The starting design is a 121-residue nanobody aimed at 4a-hydroxytetrahydrobiopterin dehydratase from Alphaproteobacteria, and the prediction cannot place it reliably anywhere on that target. All structures and binding effects described here are computed, not measured.

Target: MDPICEACLETADPADQKDIDAFTASSKEWMLVVEDNTPKLTKVYKFANFEEAQDYTNKVSRLAEDVGHHPVIVLQWGSVQVTWWSHKIKNIHPLDLILAERCDLAYAETKQIQV

Starting nanobody: QVQLVETGGGLVQPGGSLRLSCAASGFTDDPFAMGWARQVPGKGLEWVSYILPLGFARYQDSVKGRFTISRDNAKSTVYLQMNSLKPEDTAVYYCATIQVYASEPEVEISWGQGTQVTVSS

Numbering runs sequentially along each chain, with no antibody scheme. Every substitution is in the binder, and each step is compared with the parent sequence, meaning the best design up to that point.

Step 1, V100Y in CDR3, ranks worse. Neither version has a dependable pose, so there are no contacts to explain the difference. Valine stays.

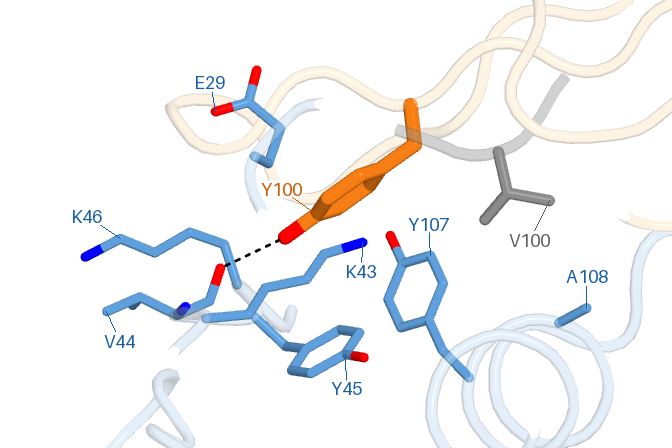
V100Y near target Y45 and Y107, with the old side chain gray, the new one orange and target residues blue. The close-ups each come from a single predicted structure, whose polar contacts are dashed; the description keeps to bonds found in a majority of the models.

Step 2 combines F56Y in CDR2 with S103E in CDR3 and comes out ahead in the prediction. A defined pose appears, with binder Y56 against the target's helical residues R102 and L105. Binder E103 rests on target K46, although it is also near the like-charged target E29. Either substitution could be responsible, and both enter the parent sequence.

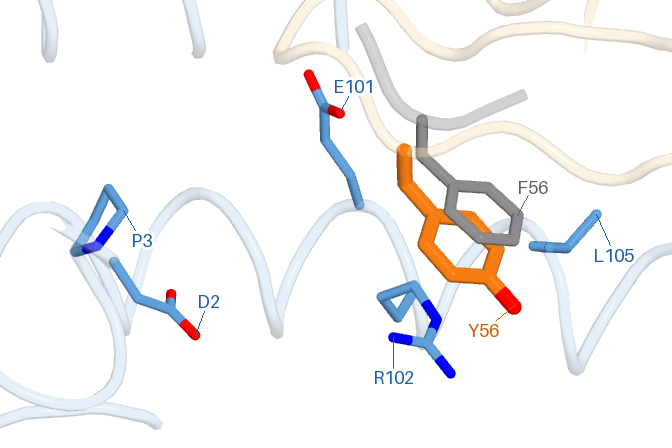
F56Y beside target E101, R102 and L105.

Step 3 makes Y101R in CDR3, and predicted affinity is far lower. The tyrosine only grazes target E29 and Y107, yet with arginine the pose becomes uncertain. Such light contacts do not explain so large a loss. Tyrosine is kept.

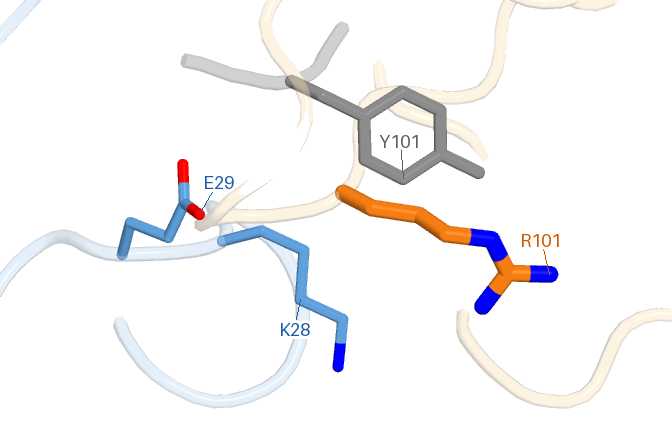
Y101R laid onto the earlier design's pose, near target K28 and E29.

Step 4, Y56L, ranks far worse and is dropped. The ring that lies on target R102 and L105 is gone, and the binder no longer has a reliable placement. A broad aromatic face probably covers those side chains better than a branched leucine can.

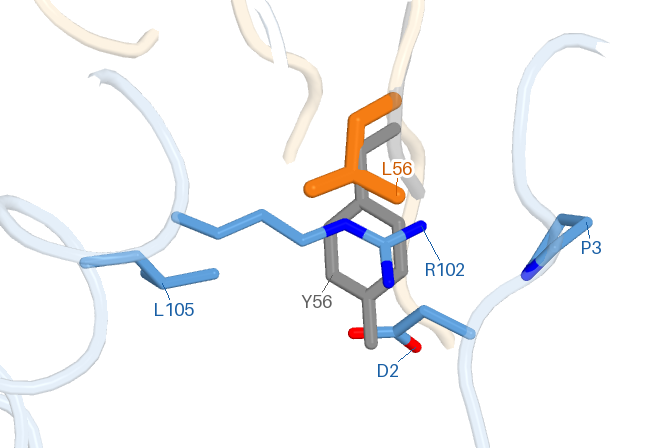
Y56L with target D2, P3, R102 and L105.

Step 5 pairs R58K in CDR2 with P105N in CDR3, and predicted affinity is much higher. Binder R58 forms a salt bridge with target E109 but sits close to the positive target R102. Lysine keeps the bridge, avoids that like charge and also touches target V115.

Binder P105 has no consistent contact, whereas asparagine lies against target K46 and F47 and hydrogen-bonds to target Y107 and K111. Nearby, binder A102 trades a backbone hydrogen bond to target Y107 for packing on target Y45 and Y107. Binder E103 leaves target K46 and gains a backbone hydrogen bond to target E29, while binder E106 comes off target Y107. Reduced repulsion and a better-seated loop are both plausible causes, and both substitutions are carried forward.

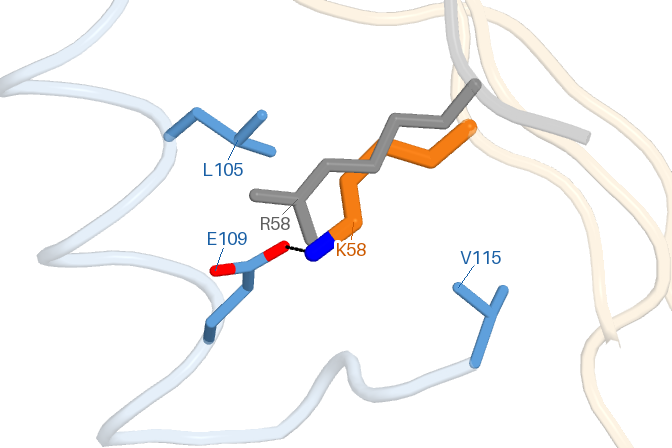
R58K among target L105, E109 and V115.

Step 6, P53A with Y56W in CDR2, comes out far behind in the prediction. Alanine replaces proline's packing on target E101 with a backbone hydrogen bond, and tryptophan still covers target R102 and L105. Binder L52, however, moves from target L105 to R102. The loop may need proline's rigidity, or the larger ring may displace its neighbor. Neither substitution is kept.

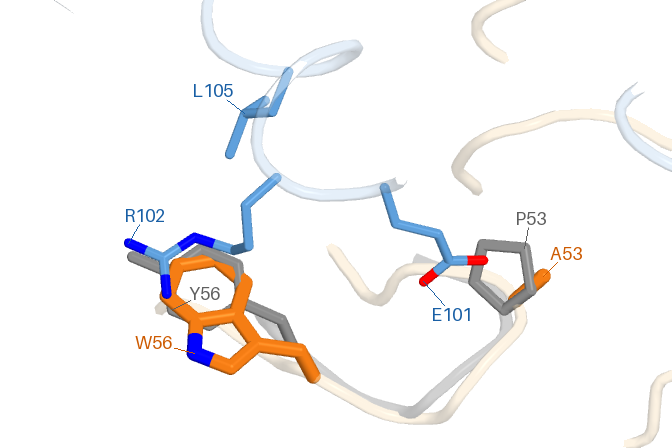
P53A and Y56W against target E101, R102 and L105.

Step 7 introduces L54K in CDR2 and Y101H, which together rank far worse. Lysine retains leucine's contacts with target L97, I98 and E101, and histidine remains peripheral. But the pose shifts, separating binder framework residue W47 from target V115 and breaking the hydrogen bond from binder N105 to target Y107. A charge beside the hydrophobic target L97 and I98 may be costly, though the histidine could contribute too. The parent sequence stands.

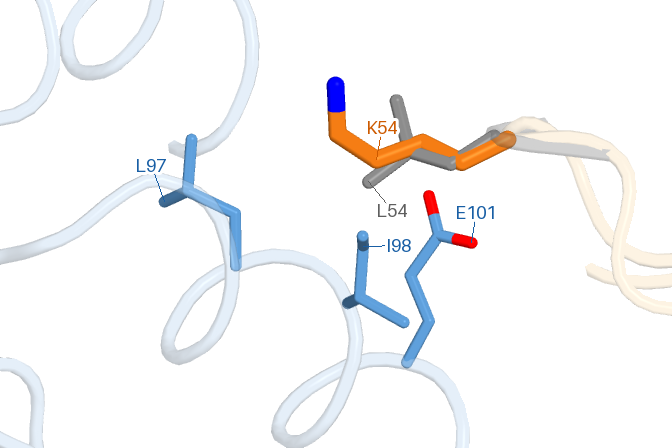
L54K next to target L97, I98 and E101.

In step 8, Y59S in CDR2 plus Y101E lowers predicted affinity. Binder position 59 just brushes target V115 with either side chain. The new glutamate puts a negative charge near target E29, so repulsion is a reasonable but unisolated explanation. Both tyrosines stay.

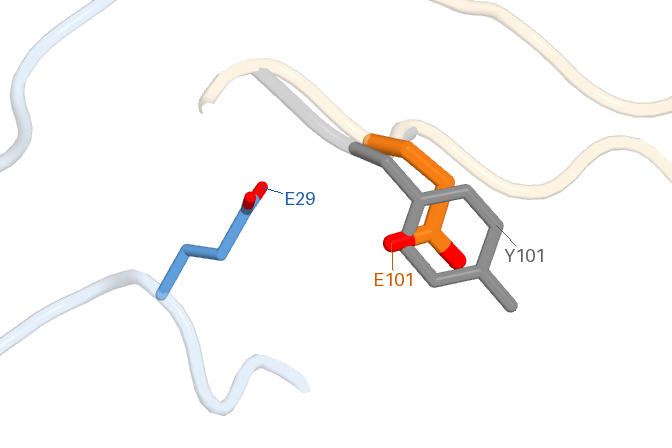
Y101E near target E29.

Step 9, I98Y in CDR3, ranks far worse. Isoleucine touches target I113, and tyrosine adds packing on target V115 and a hydrogen bond to the backbone of target Q114. Its neighbors lose out: binder W47 leaves target I113, binder Y50 loses its hydrogen bond to target E109, and binder K58 leaves target V115. The ring seems to crowd an already occupied area, and isoleucine is retained.

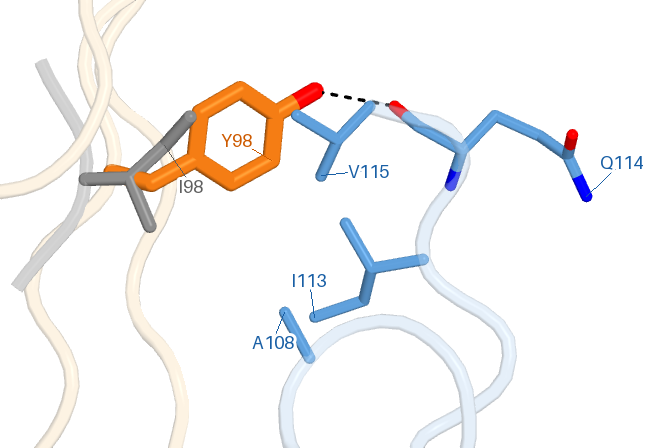
I98Y beside target I113, Q114 and V115.

Step 10 makes Y59I and, in CDR3, A102T, and falls far behind in the prediction. Position 59 remains marginal. Binder A102 fits against target Y45 and Y107 while its backbone hydrogen-bonds to target E29 and to the backbone of target K46. Threonine reaches target K43 and still bonds to E29, but the backbone pairing with K46 disappears. Binder N105 and V107 also lose packing, suggesting that a branched side chain props the loop away from the target strand. The pair is discarded.

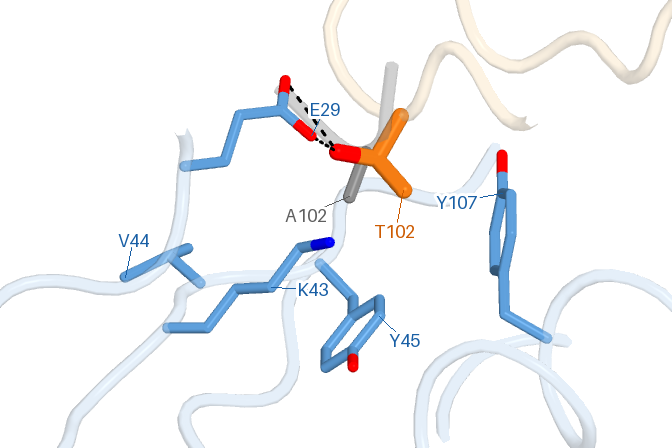
A102T among target E29, K43, Y45 and Y107.

With Y56L and A102L in step 11, predicted affinity is much lower. Binder L56 contacts target E101, R102 and L105, but binder L102 loses alanine's backbone hydrogen bonds and its contact with target Y45. The pose moves, taking binder F32 in CDR1 from target E101 and L105 to Y107 and A108. This fits a need for a small residue at 102, although Y56L was already harmful alone. Neither is adopted.

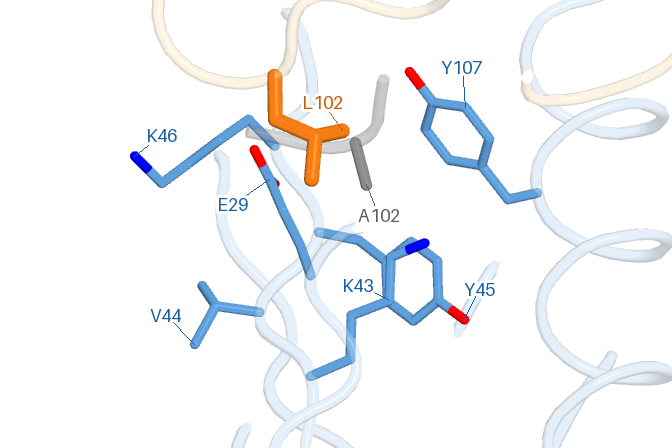
A102L with target E29, K43, Y45, K46 and Y107.

Step 12, E103G, ranks far worse. The glutamate's backbone hydrogen-bonds to target E29, and with glycine no trustworthy pose remains. Glycine could in principle make the same bond, so added loop flexibility is a possible cause. Glutamate stays.

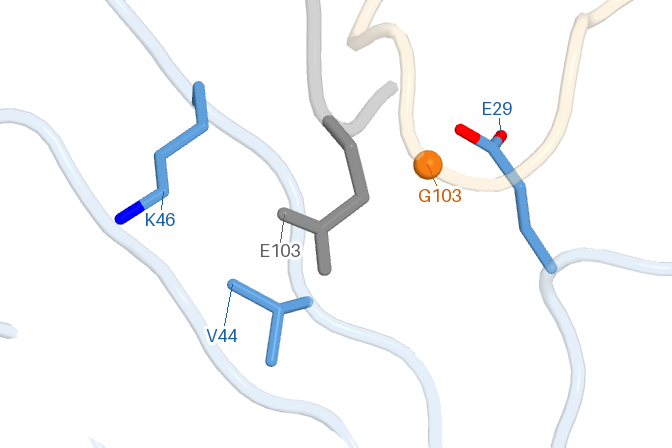
E103G laid onto the earlier design's pose, near target E29, V44 and K46.

Step 13 joins L54I to Y101R and comes out behind in the prediction. Isoleucine holds on to target I98 and E101 but no longer reaches L97, while arginine only skims target E29. Leucine's shape may suit this patch better, but Y101R has already lost on its own and could account for the drop. The parent sequence is unchanged.

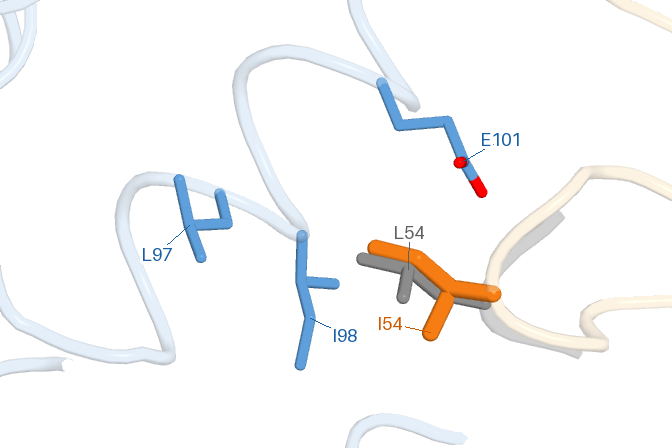
L54I against target L97, I98 and E101.

Step 14, D30T in CDR1 with V100H, ranks worse. Binder position 30 gives up a faint contact with target S26. Histidine keeps valine's packing on target Y107 and adds hydrogen bonds to target K43 and D104, while binder V107 loses target A108. The new bonds may not repay the cost of taking polar groups out of water, though D30T cannot be excluded. Both are dropped.

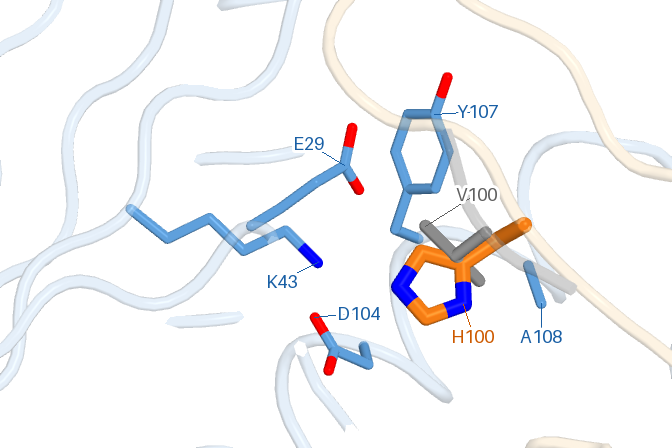
V100H near target K43, D104, Y107 and A108.

Step 15 is Y50V in CDR2, and predicted affinity is higher. Valine gives up tyrosine's hydrogen bond to target E109 and its contact with target I113, but still touches target L105 and V115. Binder L52 gains packing on target R102. The smaller side chain may let CDR2 settle against the helix, with target E109 still paired to binder K58. Y50V joins the parent sequence.

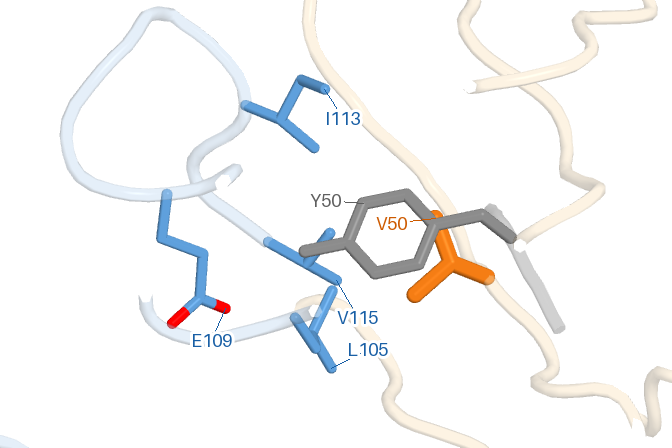
Y50V among target L105, E109, I113 and V115.

Step 16, Y101M with V107E in CDR3, lands far behind in the prediction. Methionine, like tyrosine, hardly engages the target. Binder V107 sits on target Y107, A108 and K111, whereas glutamate leaves Y107 and A108 and hydrogen-bonds to the backbone of target Q112. Binder N105 also loses target F47. Giving up that nonpolar packing is the likelier cause, and neither substitution is kept.

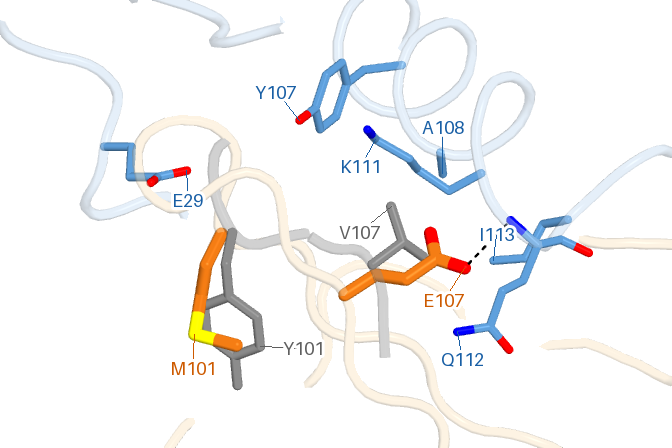
V107E and Y101M with target E29, Y107, A108, K111 and Q112.

Step 17 combines Y56F with I109Y in CDR3 and ranks worse. Phenylalanine preserves the packing on target R102 and L105 but lacks the hydrogen bond that binder Y56 now makes to R102. Binder position 109 touches target I113 either way, and binder V50 loses target L105. The missing hydroxyl or the extra bulk at 109 could be responsible. The parent sequence remains.

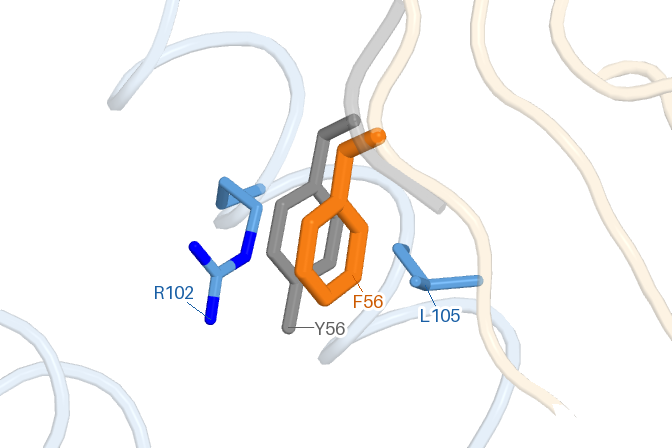
Y56F beside target R102 and L105.

Step 18, Y101I, leaves predicted affinity about the same. Tyrosine lightly touches target E29 and Y107, and isoleucine just E29, while binder V107 picks up target I113. The ring at 101 appears dispensable, but with no clear gain the tyrosine stays.

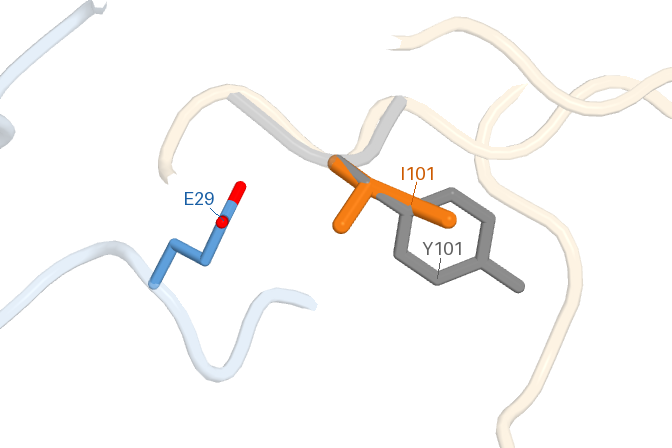
Y101I near target E29.

Step 19, Y56T, comes out behind in the prediction and is not kept. Tyrosine's packing on target R102 and L105 and its hydrogen bond to R102 give way to glancing contacts with target I98 and R102. Binder L52 also loses target R102. Threonine is probably too short to cover this part of the helix.

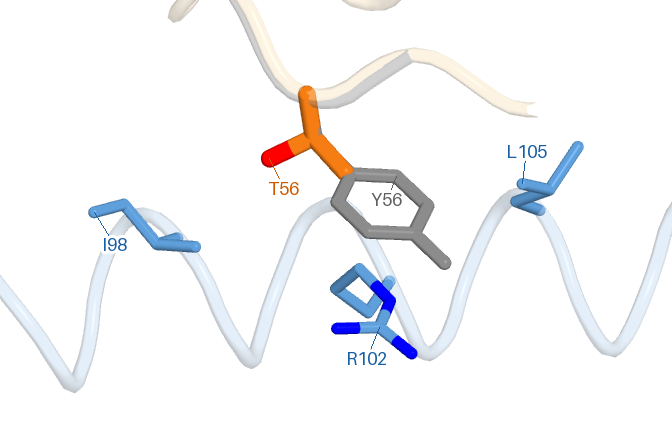
Y56T with target I98, R102 and L105.

The best design overall comes from step 15 and carries Y50V, F56Y, R58K, S103E and P105N. It ranks far better than the start, and its interface is predicted with confidence.

Final nanobody: QVQLVETGGGLVQPGGSLRLSCAASGFTDDPFAMGWARQVPGKGLEWVSVILPLGYAKYQDSVKGRFTISRDNAKSTVYLQMNSLKPEDTAVYYCATIQVYAEENEVEISWGQGTQVTVSS

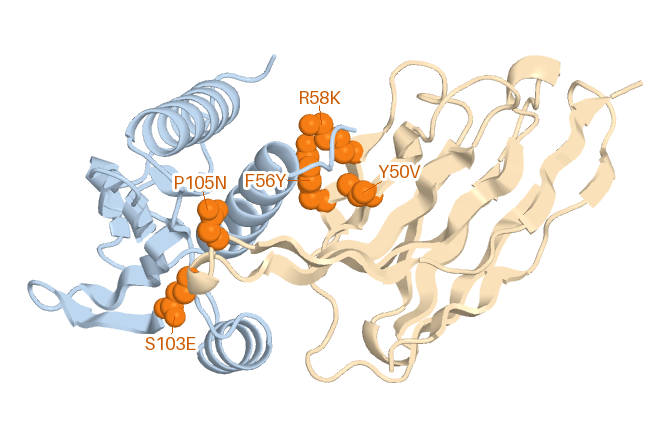
The final complex, with the target pale blue, the binder pale orange and side chains that differ from the start as orange spheres.

Along the target helix from L97 to E109, the predictions favor a mostly nonpolar CDR2, supported by binder F32. That means leucine at binder position 54 for target L97 and I98, tyrosine at 56 for target R102 and L105, and a compact valine at 50, with binder L52 and P53 packing alongside. Lysine at 58 supplies the charge partner for target E109. Single substitutions support the choices at 50 and 56, while those at 53, 54 and 58 rest on paired changes.

In CDR3, the predictions favor small or aliphatic side chains: alanine at 102, where the backbone pairs with target K46, valines at 100 and 107 around target Y107, and isoleucines at 98 and 109, which join binder W47 on the target's C-terminal tail. They also favor glutamate over glycine at 103 and, though only tried alongside R58K, an asparagine at 105 that hydrogen-bonds to target Y107 and K111. Binder position 101 accepts isoleucine, but every variant with a charge there ranks worse.

The changes to avoid, on these predictions, are extra bulk at binder positions 98, 100 and 102, charges at the packing positions 54 and 107, and loss of the ring at 56. Added hydrogen bonds are a poor guide on their own, since several variants gain one, disturb neighboring packing and rank worse.